Design review of a nanobody against a Bilophila ArsR family regulator

The surface covered by this nanobody was a mostly helical patch on an ArsR family transcriptional regulator from Bilophila. It combined leucines and alanines from near both ends of the target chain with several acidic side chains and some neighbouring loop residues.

Target sequence: MFGMKPPLRLAIAALLLDGTPRTAQAVFEALAPDYPGERQLSPATVEAHLSALKAVGIVRAEDEAVDAFGSLILSFALTGYGRKKVEAAL

Starting nanobody sequence: QVQLQESGGGLVQPGGSLRLSCAASGFTFNLRFMYWVRQAPEKGLEWVSTINPGEGSTYYKDSVKGRFTVSRDNAKNTLYLQMNSLKPEDAAQYYCAALPGPSSPGTVYRGQGTQVTVSS

A model of the two together, with the target as the first chain:
Amino acid sequence: MFGMKPPLRLAIAALLLDGTPRTAQAVFEALAPDYPGERQLSPATVEAHLSALKAVGIVRAEDEAVDAFGSLILSFALTGYGRKKVEAAL
Amino acid sequence: QVQLQESGGGLVQPGGSLRLSCAASGFTFNLRFMYWVRQAPEKGLEWVSTINPGEGSTYYKDSVKGRFTVSRDNAKNTLYLQMNSLKPEDAAQYYCAALPGPSSPGTVYRGQGTQVTVSS
Repeated sequence: MFGMKPPLRLAIAALLLDGTPRTAQAVFEALAPDYPGERQLSPATVEAHLSALKAVGIVRAEDEAVDAFGSLILSFALTGYGRKKVEAAL
Repeated sequence: QVQLQESGGGLVQPGGSLRLSCAASGFTFNLRFMYWVRQAPEKGLEWVSTINPGEGSTYYKDSVKGRFTVSRDNAKNTLYLQMNSLKPEDAAQYYCAALPGPSSPGTVYRGQGTQVTVSS
């Protein structure tokens, strides 16, 4: 999982190590200054990475909300399994 | 080629302080997330701290908040960890780590580590 490319997925997961649940937008905003010109870094690709991490049990959806336009907004946090996997990859 | 070298470990009494350094070369240091991780004997790696690129935000494992401070000197390509109020449970081999980037794809980079021992 984390030995694979792209390294962006590990950076996304590592941002969650402090225990703060984050939305895909919040993760994108935190990473964007540090990956200038990275075409693969967008809110949509961050959401796709988080969904992939959720599918394999690294993260879970912590909160759900609906914005004023009816769109679903999820916050993500590491699972206990996920934290161990991320730490081992560092 | 990427190199990370930790230093500054040693023997200290409980309540004491140490400052760890991590000298970096072979990559654009100021553009990388940098991490401190540690490993006690017969235990797995444990995340300690993250510092974002530039003069970016810092993040800490709960048990070290208020005692440890991560910082970076981007002009000297050096990462630091100031450790105050050290406890026996902080004793470990400490490593700095960097994620690969566009100019250095591949694997996570980690140094050989520096030993921190806390004993009365």

All structures here were computer models, and all effects on binding were predicted from them, not measured. Residues are numbered sequentially along each chain, without an antibody numbering scheme. Each candidate carried one replacement and was compared with the template, meaning the best design up to that point.

In the starting model, the binder's CDR3 placed L99 against target L10 and A11, P100 against target P7, and V108 against the target's last residue, L90. Binder Y35 and V37 also met that leucine, and binder R110 hydrogen-bonded to its backbone. Framework W47 lay against target L17, D18 and E87, with a backbone hydrogen bond to E87. In CDR1, F33 covered target L31, D34 and Y35, while in CDR2, P53 met target D34 and Y59 met target D18.

The first candidate, V108W in CDR3, was disfavored by the calculation. Valine had rested against target L90, whereas the tryptophan variant could not be placed reliably on the target. An indole may have been too large for a space shared with other binder side chains, although there was no dependable structure to confirm this. The starting design remained the template.

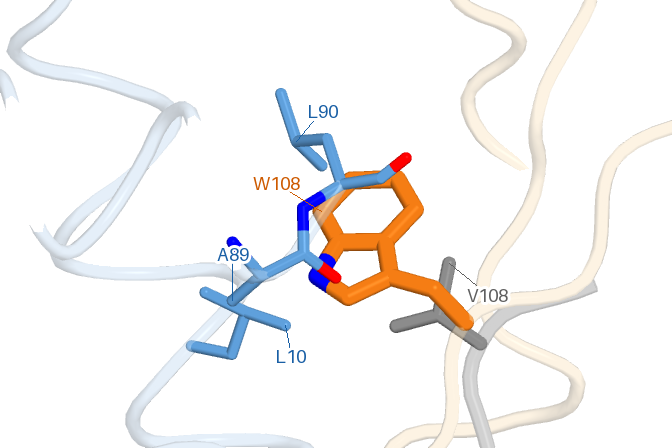
V108W is shown near target L10, A89 and L90, with the variant laid onto the earlier design's pose, the old side chain in gray, the new one in orange and target residues in blue. Only one of the repeated predictions is pictured each time, with dashes for its possible hydrogen bonds; only those that persist from model to model count as bonds in the text.

With P105E, also in CDR3, the modelled interaction became much stronger. Neither the proline nor the glutamate held a consistent contact with the target in this comparison, so direct contacts did not explain the gain. Removing proline frees the backbone and adding glutamate changes the loop's charge, and either might have mattered. This candidate became the template.

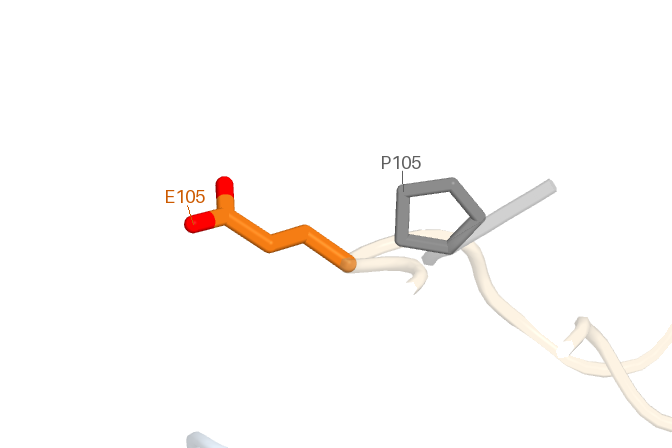
P105E is shown with no target residue close enough to be drawn.

The replacement L99F was strongly disfavored. The CDR3 leucine had sat against target L10 and A11, a nonpolar stretch of helix, and with phenylalanine the model found no trustworthy arrangement of the complex. Since both side chains are hydrophobic, the result suggested that shape mattered here, with a broad, rigid ring fitting less well than a branched aliphatic group. L99 was kept.

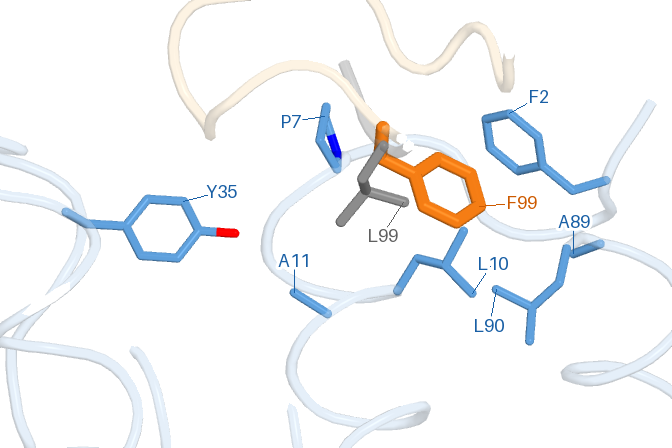
L99F is shown among target F2, P7, L10, A11, Y35, A89 and L90.

In the binder's CDR1, L31K left the predicted interaction about the same. The leucine had no consistent partner, while the lysine residue made a backbone hydrogen bond with target Y35. Nearby, binder F33 gained contact with target A11 and lost it with target D34, and binder P53 reached target Y35. The rearrangement brought no net benefit, and the replacement was not carried forward.

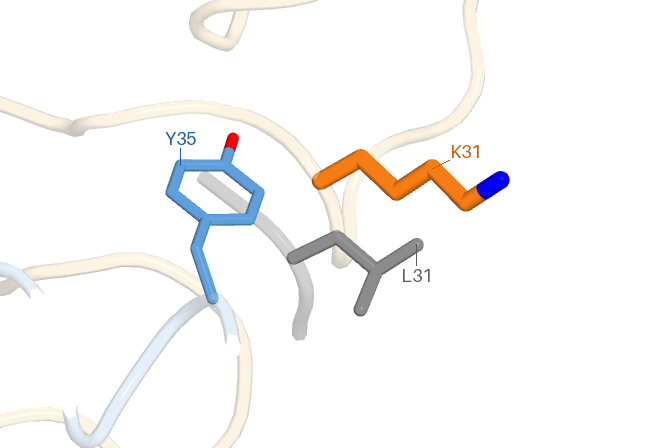
Binder L31K is shown beside target Y35.

The calculation favored P53G in CDR2. Proline had simply leaned against target D34, whereas glycine formed a backbone hydrogen bond with it. Glycine has the amide hydrogen that proline lacks and no side chain to obstruct a close approach, which probably suited a loop lying against an aspartate. The template now carried both P105E and P53G.

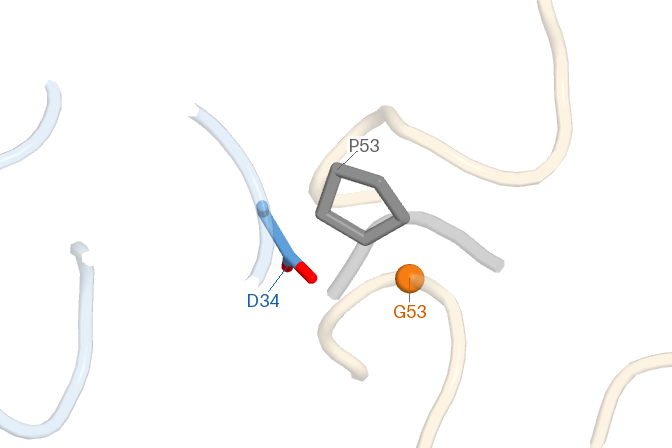
P53G is shown next to target D34.

At the same position, G53H weakened the modelled interaction. Histidine retained the backbone hydrogen bond to target D34, added a further hydrogen bond to it, and lay against both P33 and D34 of the target. These added contacts did not account for the loss. One possibility was that accommodating a side chain cost the loop a conformation that glycine adopted easily. Glycine stayed in the template.

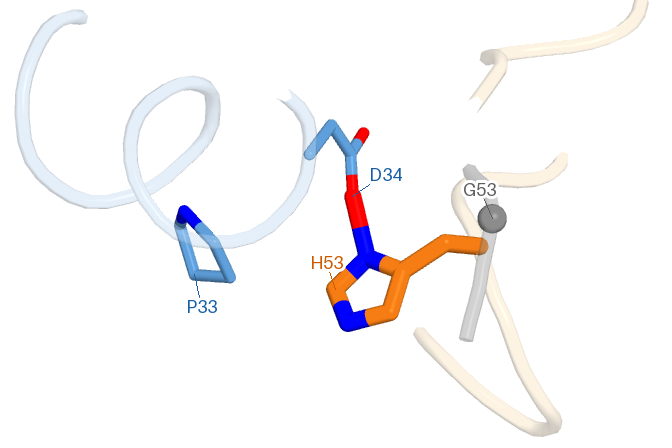
G53H is shown with target P33 and D34.

G106Y, in CDR3, made no appreciable difference to the calculation. Glycine had only grazed target M4, and tyrosine extended to target K5 and P7. The ring therefore found some surface near the start of the target chain, but it may have remained too exposed to contribute much. The template kept G106.

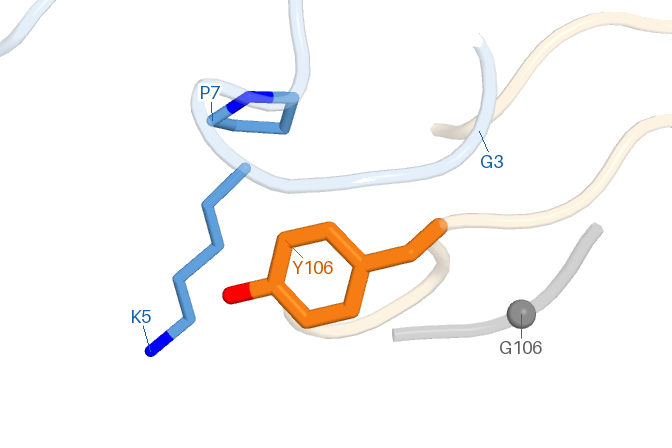
G106Y is shown near target G3, K5 and P7.

Binder L31K was tried again, now on the template containing G53, and was neither favored nor disfavored. Leucine and lysine each made only glancing contact with target D34. A lysine near an aspartate could in principle form a salt bridge, but none appeared in the model, and the replacement was set aside.

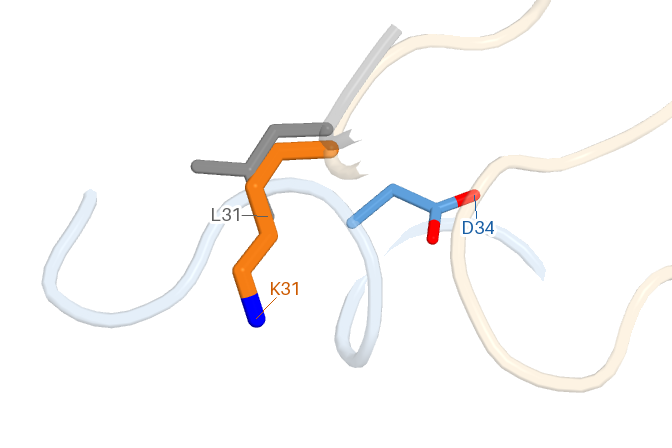
Binder L31K is shown beside target D34.

After the replacement E105Y, the modelled interaction held roughly steady. In the current template, the glutamate lay against target K5 and formed a salt bridge with it. Tyrosine met target M4 instead, and binder P102 lost its contact with target E38. Because the salt bridge could be exchanged without a clear penalty, the earlier gain at this position may have owed more to removing proline than to adding a negative charge. E105 was retained.

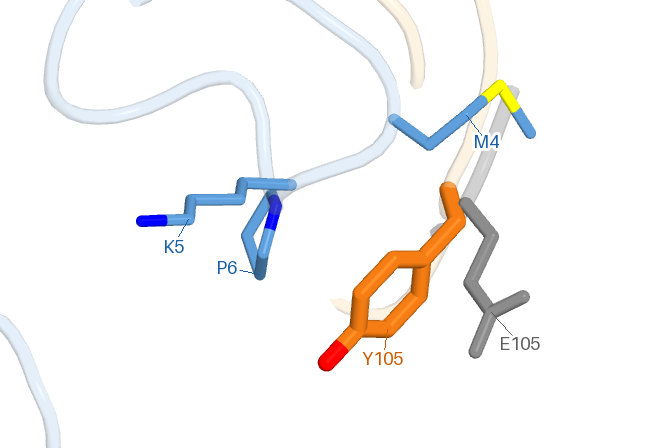
E105Y is shown with target M4, K5 and P6.

The candidate with L31I in CDR1 came out level with the template in the calculation. Isoleucine, like leucine, only brushed target D34. Moving the branch point of a side chain at the margin of the interface apparently changed little that the target encountered, and the template stayed as it was.

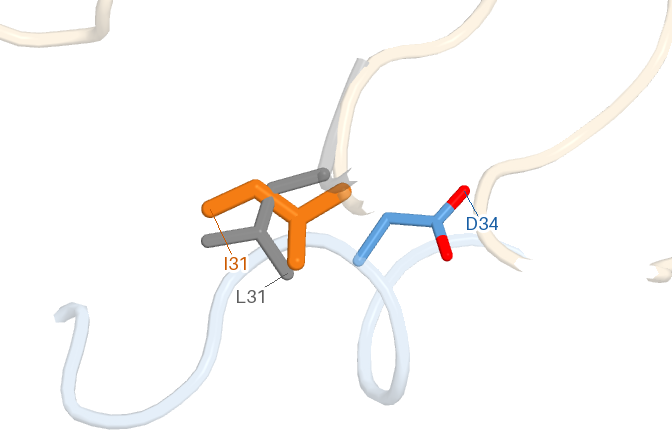
Binder L31I is shown near target D34.

Predicted binding was essentially unchanged by G106V. The faint contact between glycine and target M4 disappeared, and valine found no lasting partner of its own. Taken with the tyrosine result, this suggested that the position could accept larger side chains without depending on them for contact. Valine was not adopted.

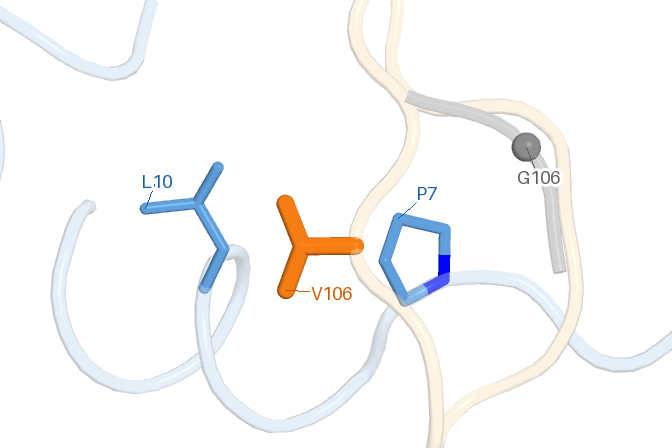
G106V is shown near target P7 and L10, with the old binder laid onto the new pose.

G53W made the modelled interaction much weaker. Tryptophan lay against target P33 and D34 and hydrogen-bonded to D34, but the backbone hydrogen bond made by glycine was gone. Its bulk may have held the CDR2 backbone away from the aspartate. Proline, histidine and tryptophan had all fared worse than glycine, consistent with a need for small size or backbone freedom, and G53 remained.

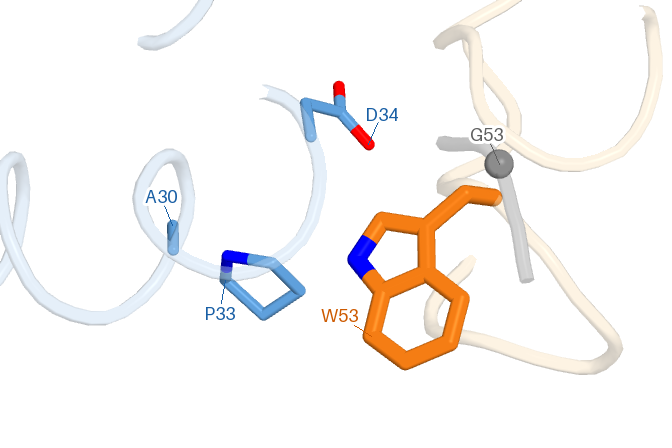
G53W is shown with target A30, P33 and D34.

The calculation heavily disfavored V108F. Phenylalanine preserved the contact that valine had made with target L90 and also reached target L10, while binder W47 gained a contact with L90. The contacts alone gave no reason for so large a loss. Together with the tryptophan result at this position, it suggested that an aromatic ring crowded the residues gathered around the target's terminal leucine. The template kept its valine.

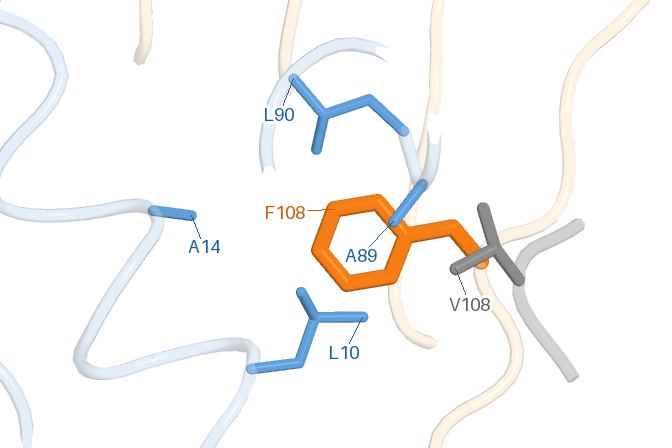
V108F is shown among target L10, A14, A89 and L90.

Shortening a CDR3 side chain through L99A left the modelled interaction far weaker. Leucine had covered target L10 and A11, and the alanine variant had no reliable bound arrangement. A methyl group probably could not reach across the same nonpolar surface. With both a smaller and a larger residue strongly disfavored, the site appeared closely matched to leucine, which stayed in place.

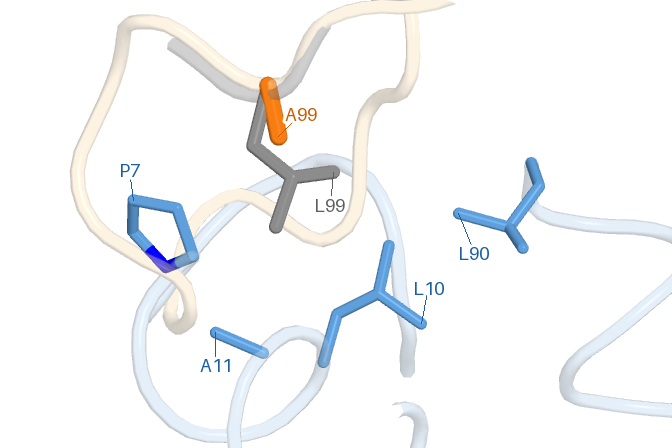
L99A is shown near target P7, L10, A11 and L90, with the variant laid onto the earlier design's pose.

The CDR2 replacement N52S strengthened the modelled interaction. Asparagine had made marginal contact with target A30 and D34, and serine kept only a light touch on D34, while binder F33 lost its contact with target Y35. No new contact explained the improvement. A smaller polar residue beside G53 may have let the loop settle more comfortably against the target. N52S joined P53G and P105E in the template.

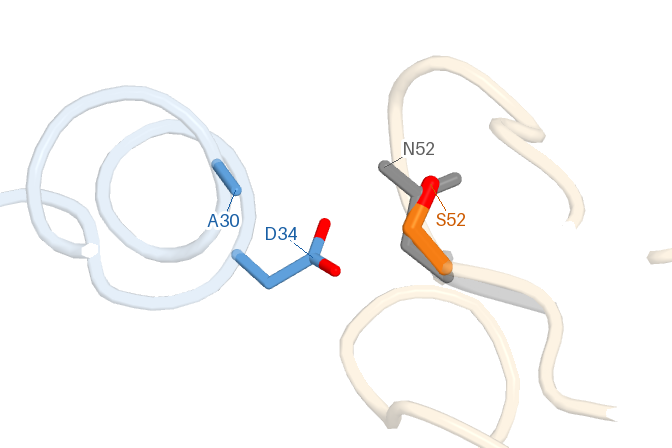
N52S is shown with target A30 and D34.

A97W, at the base of CDR3, was disfavored by a wide margin in the calculation. Alanine had been just within reach of target L90, and with tryptophan the binder's placement became uncertain. The slightness of the original contact evidently did not mean that there was usable room. As at binder position 108, a large ring near the end of the target chain probably caused crowding, and the alanine was retained.

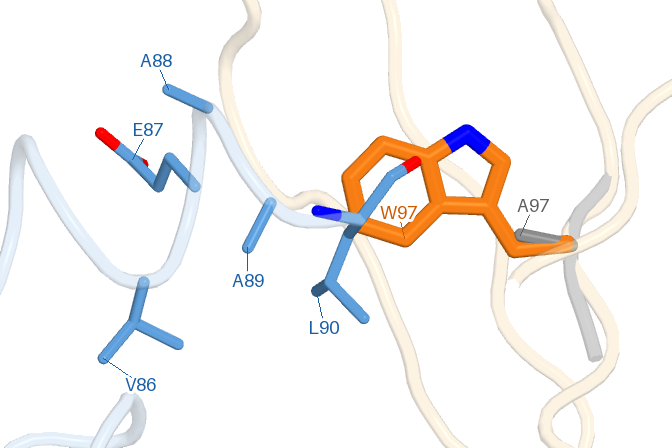
A97W is shown near target V86, E87, A88, A89 and L90, with the variant laid onto the earlier design's pose.

The calculation was largely indifferent to E55L in CDR2. Glutamate and leucine both rested against target P33, and in the variant binder L31 also met target P36. Either side chain could offer aliphatic carbons to a proline ring, so the charge at this position seemed to matter little. E55 stayed in the template.

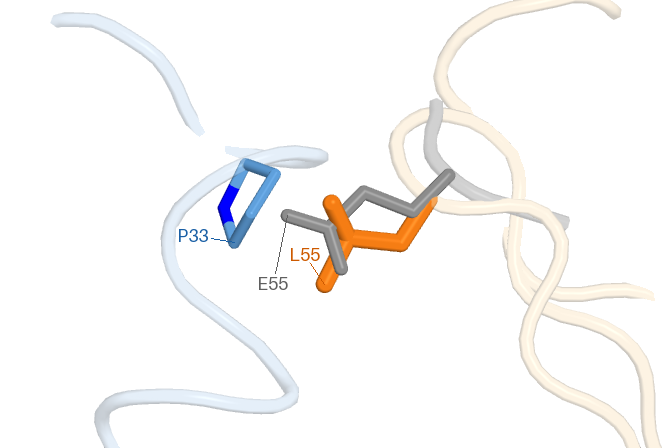
E55L is shown next to target P33.

With binder L31R, the modelled interaction was about as strong as before. Leucine had skimmed target P33 and D34, whereas arginine lay against target P36, and binder E105 picked up a contact with target K5. Like lysine, arginine formed no salt bridge with the nearby aspartate, supporting the view that this was a tolerant edge position. The replacement was not taken up.

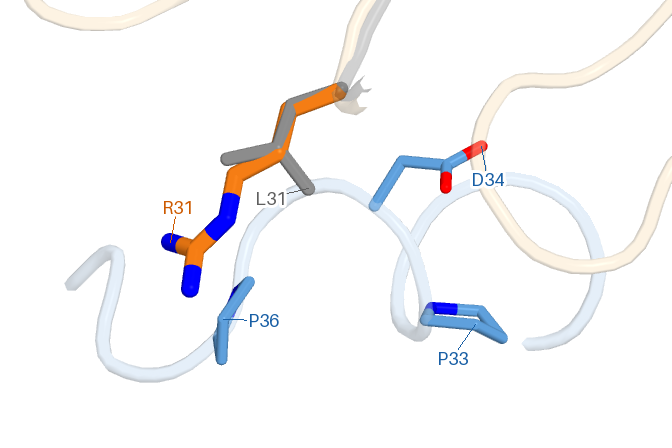
Binder L31R is shown with target P33, D34 and P36.

The best design overall carried N52S, P53G and P105E. It was strongly favored over the starting nanobody by the calculation, and its interface was predicted with confidence.

Final nanobody sequence: QVQLQESGGGLVQPGGSLRLSCAASGFTFNLRFMYWVRQAPEKGLEWVSTISGGEGSTYYKDSVKGRFTVSRDNAKNTLYLQMNSLKPEDAAQYYCAALPGPSSEGTVYRGQGTQVTVSS

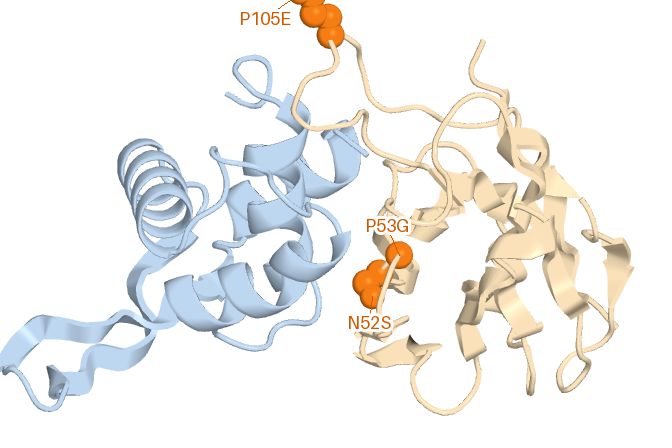
The whole final complex is shown with the target in pale blue, the binder in pale orange and the side chains that differ from the start (N52S, P53G and P105E) as orange spheres.

Taken together, the predictions favored a binder that met the target's nonpolar patch with closely fitted aliphatic side chains. Binder L99 covered target P7, L10 and A11, and neither alanine nor phenylalanine could stand in for it. Around target L90, the compact binder residues V108 and A97 were preferred to the aromatic rings tried. The final interface also included binder Y35, V37 and R110 around target L90, binder L45 on target A88, and binder W47 and Y59 near target D18. Binder F33 covered target L31 and D34, binder P100 met target P7, and binder P102 met target Y35 and E38. These supporting positions were never replaced, so their side-chain preferences remained untested.

Opposite target D34, the predictions favored small CDR2 residues and an accessible backbone, with serine at 52 and with G53 and G54 making backbone hydrogen bonds to the aspartate. At binder position 105 they favored glutamate over proline, and tyrosine did about as well as glutamate. Binder positions 31, 55 and 106 accepted the replacements tried without a clear gain. The features to avoid, according to the calculation, were proline at 53 or 105, a shortened side chain at 99, and aromatic bulk at 53, 97, 99 or 108, even where the larger residue added contacts.